Student: A tryptophan sits on a helix of this target, an anti-sigma factor antagonist from Micromonosporaceae. How does the starting nanobody meet it?

Target: MAAAHDDMQPITQEPARQLVEVSVTDPLDTSATPRVRALLDDAAALRPADLVVDMTACTYVDATGIGMLLDVHRKVWRDGGRLTLRNLSPKVARTLQLARVDRVLHVTGTAVGPANASS

Starting nanobody: QLQLVESGGGLVQAGGSLRLSCTASGSTLIMGWFRQGPGKEREFVAYISSDGISTYYADSVKGRFTISRDNAKNTLYLQMNSLKSEDTAVYYCAANPTYSSSQKKVWGKGTRVTVSS

Predicted starting complex, target first:
Amino acid sequence: MAAAHDDMQPITQEPARQLVEVSVTDPLDTSATPRVRALLDDAAALRPADLVVDMTACTYVDATGIGMLLDVHRKVWRDGGRLTLRNLSPKVARTLQLARVDRVLHVTGTAVGPANASS
Amino acid sequence: QLQLVESGGGLVQAGGSLRLSCTASGSTLIMGWFRQGPGKEREFVAYISSDGISTYYADSVKGRFTISRDNAKNTLYLQMNSLKSEDTAVYYCAANPTYSSSQKKVWGKGTRVTVSS
């Protein structure tokens, strides 16, 4: 009989830190992505339970920026945490939806348009 | 609050197969599997996108394990083939909930898999 439920099983490896927040103040394109990537890599190295990327000031994302966000997501997910994008403009949110990365990335905040109650 | 319950663990011979399930109490976004072997840190195994189309695997399990999901049943699966002694671990289900009020990934309590020679 497994004794099981009790506190003997680790539920998960706890991240070293609960929350880390980074603000993106640049468009996420080829020119800015290396700098932003370096900041997010440093944040991810802290192994947060949540890495929150505030996108309030980010007006544009291209394929290079999307690839970078996915790479950071994979790094954080592998360490047991979660990457969260917050306050996306409607244009940026639509770009992520068209690329179908909203199916992988966690998105929240007031910048999401009326369709965020979507379906 | 979202809850995840794993099942399907057990004892299996090396080279054998086993299918794990994880039933969620409601809708989820991304879901995935982790595992923790004896004396080891928990490690990533695989994840699957909310629509079931995109998958990603740790190198150690590529080609042997297949992650899938059935959203109508709120259930995540891990088909494990060609099992090795190194695959012995407690396997944990993880998911992002659909609501925005929580910032935490949700974890199950795990199911034990033992691969014997």
């Amino acid at each position: 009989m497994a004794a099981a439920h009790d506190d003997m099983q680790p539920i998960t490896q706890e991240p070293a830190r609960q929350l880390v927040e980074v603000s993106v103040t640049d468009p996420l394109d080829t020119s800015a992505t290396p700098r932003v990537r370096a900041l997010l890599d440093d944040a991810a190295a802290l192994r947060p339970a949540d890495l929150v990327v505030d996108m309030t000031a980010c007006t544009y994302v291209d394929a290079t920026g999307i690839g970078m966000l996915l790479d950071v997501h994979r790094k954080v997910w592998r360490d047991g945490g979660r990457l969260t994008l917050r306050n996306l403009s409607p244009k940026v949110a639509r770009t992520l939806q068209l690329a179908r990365v909203d199916r992988v990335l966690h998105v929240t905040g007031t910048a999401v348009g009326p369709a965020n109650a979507s379906s | 609050q979202l809850q995840l319950v794993e099942s399907g663990g057990g004892l299996v011979q090396a080279g054998g197969s086993l299918r794990l399930s994880c039933t969620a109490s409601g809708s989820t976004l991304i879901m995935g599997w982790f595992r923790q072997g004896p004396g080891k840190e928990r490690e990533f195994v695989a994840y699957i996108s909310s629509d079931g189309i995109s998958t990603y695997y740790a190198d150690s399990v590529k080609g042997r394990f297949t992650i899938s999901r059935d959203n109508a049943k709120n259930t995540l699966y891990l088909q494990m083939n060609s099992l090795k002694s190194e695959d012995t671990a407690v396997y944990y289900c993880a998911a992002n909930p659909t609501y925005s009020s929580s910032q935490k990934k949700v974890w199950g309590k795990g199911t034990r898999v033992t691969v014997s020679s």

Tutor: That is Trp77, and binder residues Ile30, Phe34, Phe44, Tyr47 and Lys105 gather around it. Numbering is sequential along each chain, not by an antibody scheme. All the structures and binding effects we discuss are computed, not measured.

Student: Binder Ser102 has no steady target contact. What does S102T do to complex formation?

Tutor: It is predicted to leave it about unchanged. Thr102 only grazes target Arg82, probably too little to matter. The starting design remains the parent, our best so far and the basis of the next mutant.

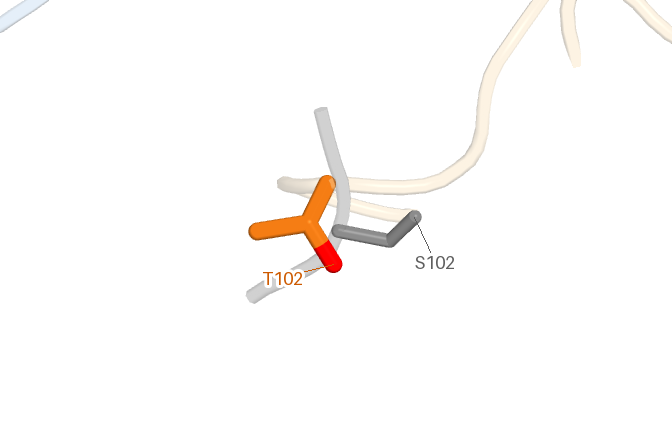
Close-up of S102T, with the old side chain gray and the new one orange; target residues, blue when drawn, are too distant here. Throughout, dashed lines are the polar contacts of just the one model drawn; the description keeps to bonds found in a majority of the models.

Student: Binder Tyr47 hydrogen-bonds to target His73 and Arg74 and lies against both, plus Trp77 and Val104. Binder Lys105 touches Trp77 and hydrogen-bonds to the target backbone at Gly80 and Gly81. With Y47W and K105W, does the binder hold on differently?

Tutor: Yes, it is predicted to lose much of its hold, and no reliable pose emerges. Two bulky rings may crowd Trp77, but neither replacement can be blamed alone.

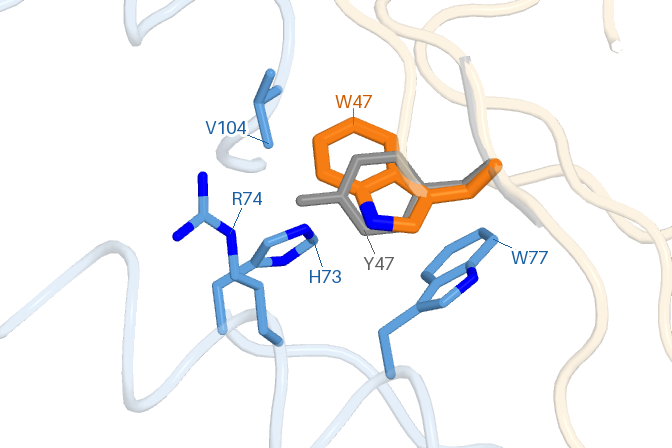
Y47W overlaid on the parent's pose, with target His73, Arg74, Trp77 and Val104.

Student: Binder Ile30 rests on target Trp77, while Ile53 grazes target Arg100. Would I30W with I53W bind better or worse than the parent?

Tutor: Far worse, by prediction. There is no dependable pose to explain why, though tryptophan may be too large at one or both positions.

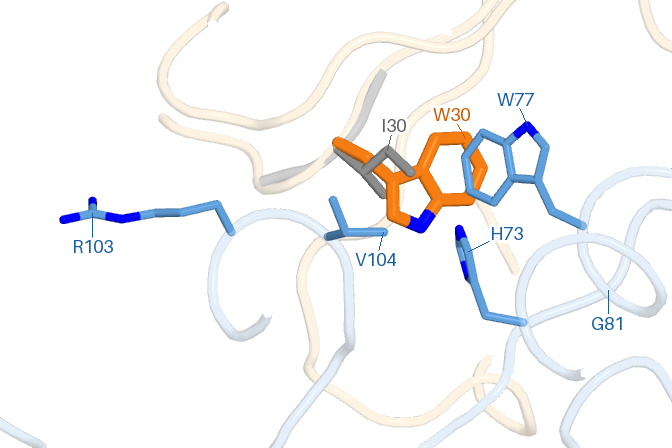
I30W overlaid on the parent's pose, near target His73, Trp77 and Val104.

Student: Binder Tyr47 lies against the Trp77 helix, and Ser100 brushes target Thr108. Does binding get worse or better with Y47W plus S100H?

Tutor: Much worse is the prediction, with no trustworthy pose. Both mutants containing Y47W fare badly, which casts suspicion on it without isolating it.

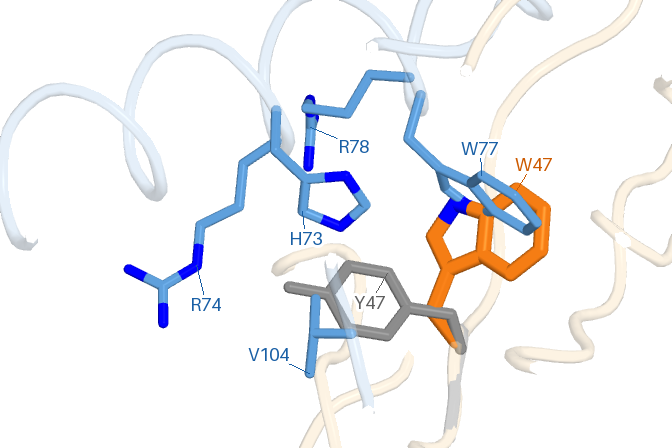
Y47W overlaid on the parent's pose, with target His73, Arg74, Trp77, Arg78 and Val104.

Student: Binder Ser49 sits against target Arg103. How does S49T affect complex formation?

Tutor: It is predicted to be strongly disfavoured, and the binder cannot be placed with confidence. Threonine adds just a methyl group, so space here may be very tight.

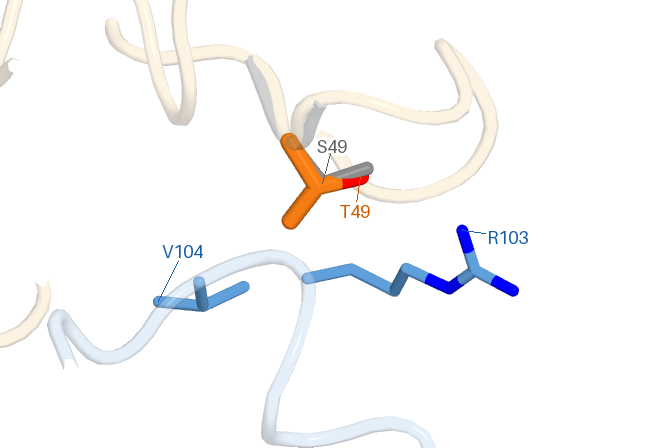
S49T overlaid on the parent's pose, with target Arg103 and Val104.

Student: Binder Asn96 leans on target Arg82. If we swap in N96T, does the hold change?

Tutor: Yes, the modelled hold weakens, and the pose becomes uncertain. Threonine branches close to the backbone and may lack the polar reach this spot needs.

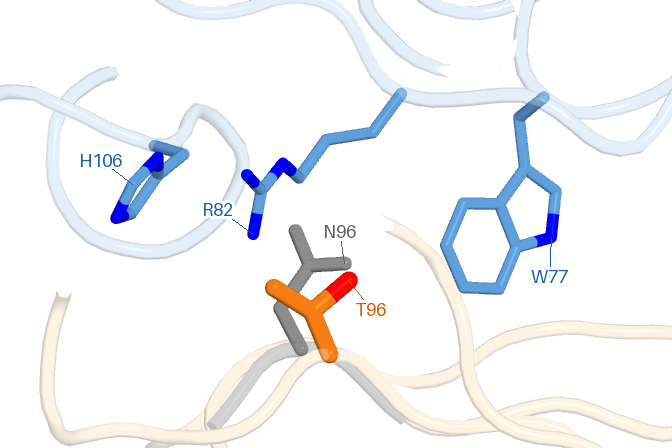
N96T, with target Trp77, Arg82 and His106.

Student: Would N96D, at that same contact with Arg82, bind better or worse than the parent?

Tutor: Better, by prediction, so this mutant becomes the parent. Asp96 stays against Arg82 and gains a hydrogen bond to target Trp77. Elsewhere, binder Lys105 settles against target Gly80 and Gly81 but loses its hydrogen bond to Gly80, and binder Tyr47 loses its bond to Arg74. Aspartate keeps asparagine's shape while adding a negative charge, which plausibly suits the neighbouring arginine.

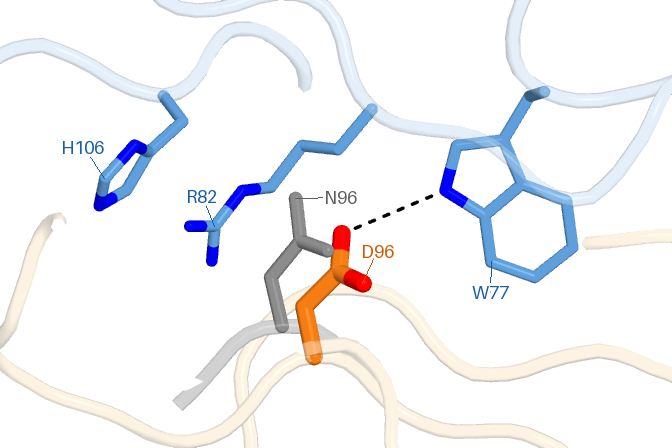
N96D, with target Trp77, Arg82 and His106.

Student: Binder Ser49 also touches an arginine, target Arg103. Does binding get worse or better with S49D?

Tutor: It is expected to get far worse. Asp49 merely brushes target Val104, and the binder shifts. Its Ser50 loses a backbone-to-backbone hydrogen bond with Arg103, and its Asp51 loses a salt bridge to target Arg100. A complementary charge apparently cannot make up for a poor fit.

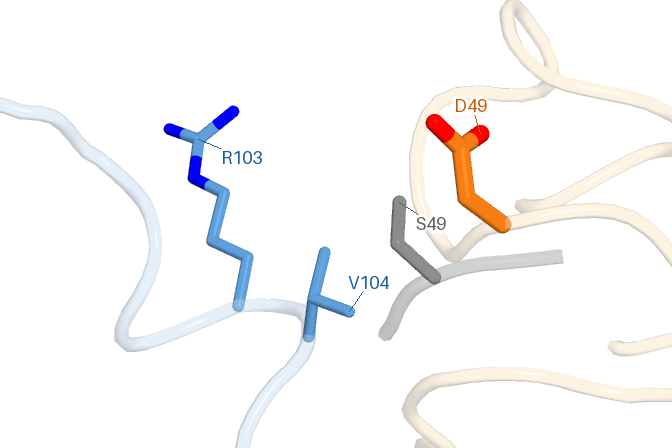
S49D, with target Arg103 and Val104.

Student: Binder Asp96 hydrogen-bonds to target Trp77 and touches Arg82. What do you predict for complex formation with D96Y?

Tutor: It is computed to be heavily disfavoured, with no convincing pose. Tyrosine removes the charge and puts a large ring where a compact polar group seems to fit.

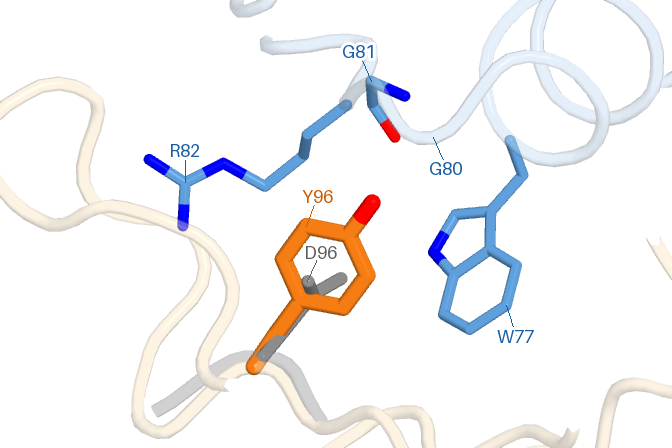
D96Y overlaid on the parent's pose, with target Trp77, Gly80, Gly81 and Arg82.

Student: Binder Ser49 meets target Arg103, and Ala94 just reaches target Trp77. With S49N and A94L, does the binder hold on differently?

Tutor: Yes, its predicted hold is far weaker, and its placement is unreliable. Leucine may contribute, but every residue tried at binder position 49 is larger than serine, again suggesting limited room.

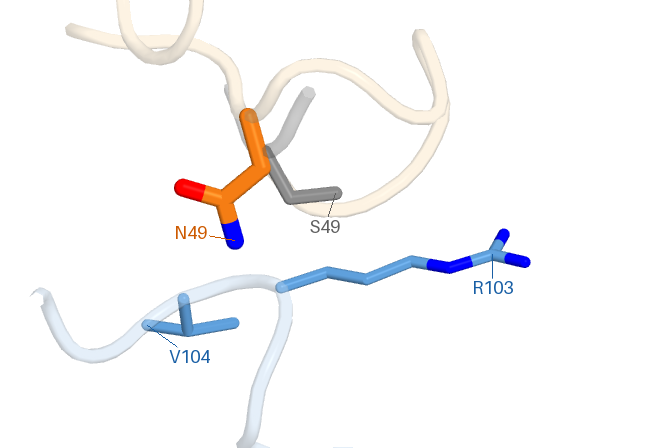
S49N, with target Arg103 and Val104.

Student: Binder Thr98 has no lasting contact, and binder Gln103 makes a backbone hydrogen bond to target Arg82. Would T98G with Q103E bind better or worse?

Tutor: Neither; predicted binding is about the same, so the parent stays. Gly98 makes no steady contact either, and Glu103 keeps the backbone bond, which needs no particular side chain. Binder Asp96 trades its hydrogen bond to Trp77 for packing, hinting that this bond alone does not explain aspartate's advantage.

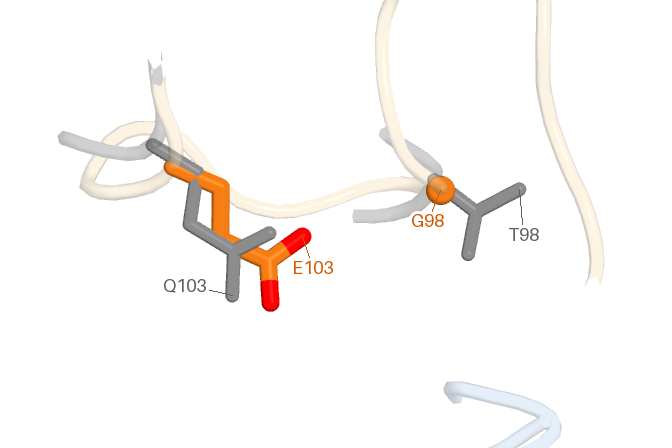
Q103E and T98G, with the parent overlaid on the mutant's pose and no target residue near enough to draw.

Student: Binder Asp51 forms salt bridges with target Arg100 and Arg103. Does binding get worse or better with D51E?

Tutor: Worse, according to the prediction. Glu51 makes neither bridge and scarcely reaches Arg103, while binder Ser49 loses its contact there too. The charge is unchanged, so the extra methylene probably misplaces the carboxylate.

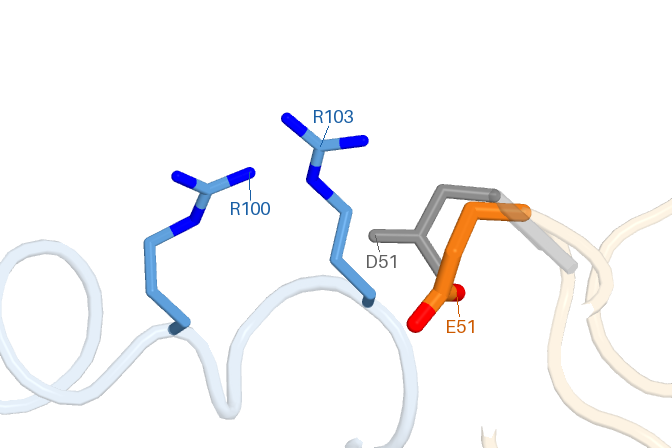
D51E, with target Arg100 and Arg103.

Student: Binder Tyr47 hydrogen-bonds to target His73 and touches Arg74 and Trp77. Binder Tyr56 lies on target Arg74 and Arg78, hydrogen-bonding to the latter. How do Y47G and Y56W together affect complex formation?

Tutor: It is predicted to be strongly disfavoured, leaving no credible pose. Glycine presumably opens a gap against the helix, and tryptophan may fit poorly, but their effects cannot be separated.

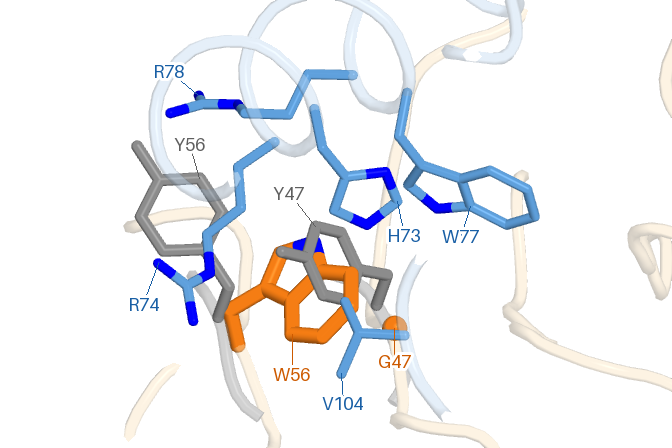
Y47G and Y56W, with target His73, Arg74, Trp77, Arg78 and Val104.

Student: Binder Leu29 touches target His106. If we swap in L29F, does the hold change?

Tutor: Yes, the binder is predicted to hold on better, and L29F joins N96D in the parent. Phe29 spreads along target Arg103, Val104, Leu105 and His106, while binder Ile30 gains contact with Val104. The broad, flat ring probably covers this loop more fully than leucine can.

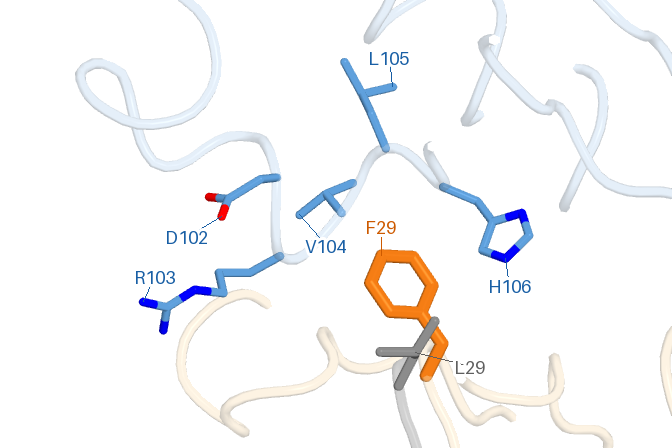
L29F, with the target loop from Asp102 to His106.

Student: In this parent, binder Asp51 rests on target Arg103 and forms a salt bridge with it. Would D51Y bind better or worse?

Tutor: Far worse, as modelled. Tyr51 still touches Arg103, but the bridge disappears, as do binder Ser50's hydrogen bonds to that arginine's backbone. Taken with D51E, this suggests that both short length and negative charge matter.

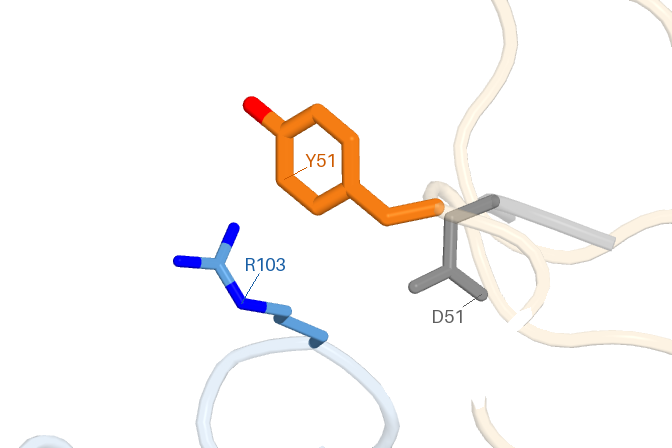
D51Y, with target Arg103.

Student: Binder Ile30 nestles against target Trp77 and Val104. Does binding get worse or better with I30V?

Tutor: Most likely neither, the prediction says, so the parent keeps isoleucine. Val30 preserves both contacts, and a slightly smaller branched hydrophobic residue seems sufficient.

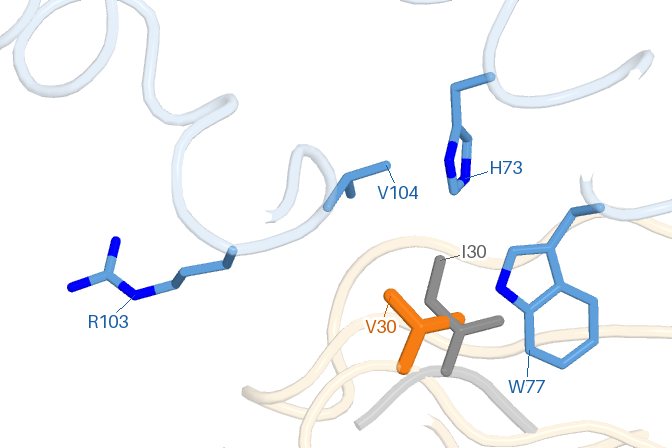
I30V, with target His73, Trp77, Arg103 and Val104.

Student: Binder Ser100 now skims target Arg82 and His106, and binder Lys104 skims target Asp50 and Arg82. What do S100G and K104A do to complex formation?

Tutor: It is predicted to be favoured, and both are carried forward. The Gly100 backbone hydrogen-bonds to target His106 and to the backbone of Val107, while Ala104 only grazes target Arg17 and Arg82. Binder Tyr99 now meets Val107 and binder Ser101 adds a backbone bond to His106, though Tyr56 loses its bond to target Arg78. Glycine may let the loop bend closer, and removing lysine may ease repulsion near the arginines, but neither earns the credit alone.

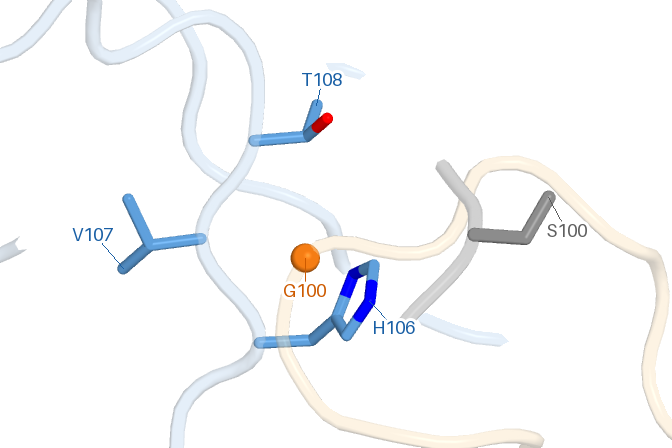
S100G, with the parent overlaid on the mutant's pose beside target His106, Val107 and Thr108.

Student: Which design is best overall?

Tutor: The one carrying L29F, N96D, S100G and K104A. It is predicted to bind far better than the start, with a confidently modelled interface.

Its sequence: QLQLVESGGGLVQAGGSLRLSCTASGSTFIMGWFRQGPGKEREFVAYISSDGISTYYADSVKGRFTISRDNAKNTLYLQMNSLKSEDTAVYYCAADPTYGSSQAKVWGKGTRVTVSS

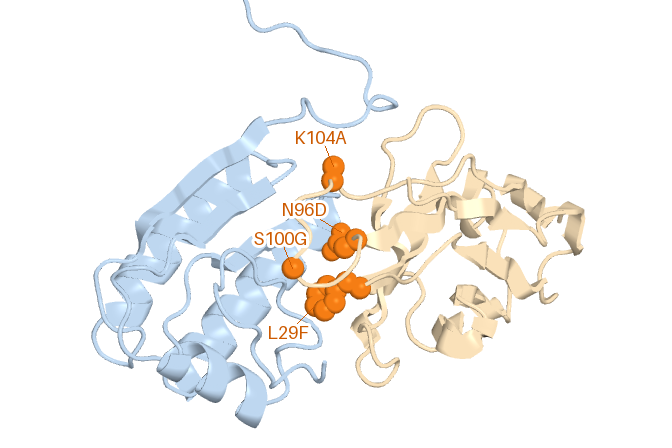
The whole final complex, with the target pale blue, the binder pale orange and side chains that differ from the start as orange spheres.

Student: So what does this target want from a binder?

Tutor: The predictions favour enclosing target Trp77 and its helix with a modest branched hydrophobic residue at binder position 30, tyrosines at 47 and 56, and lysine at 105. Binder Phe34 and Phe44 also line this patch, though no mutant tests them. At binder position 96, between target Trp77 and Arg82, compact, acidic aspartate does best.

Along the target loop from Asp102 to Val107, they favour phenylalanine at binder position 29, a small serine at 49 and aspartate at 51, although that aspartate shows only packing in the final model. Backbone hydrogen bonds from binder positions 50, 100, 101 and 103 complete the interface, with glycine at 100 and alanine at 104 supported only as a pair.

They argue against enlarging binder position 49, putting glutamate or tyrosine at 51, or putting threonine or tyrosine at 96. Every mutant with an added tryptophan is also predicted to bind far worse, though each carries a second replacement. Even on this arginine-rich surface, an added acid seems to help only where its size and position fit.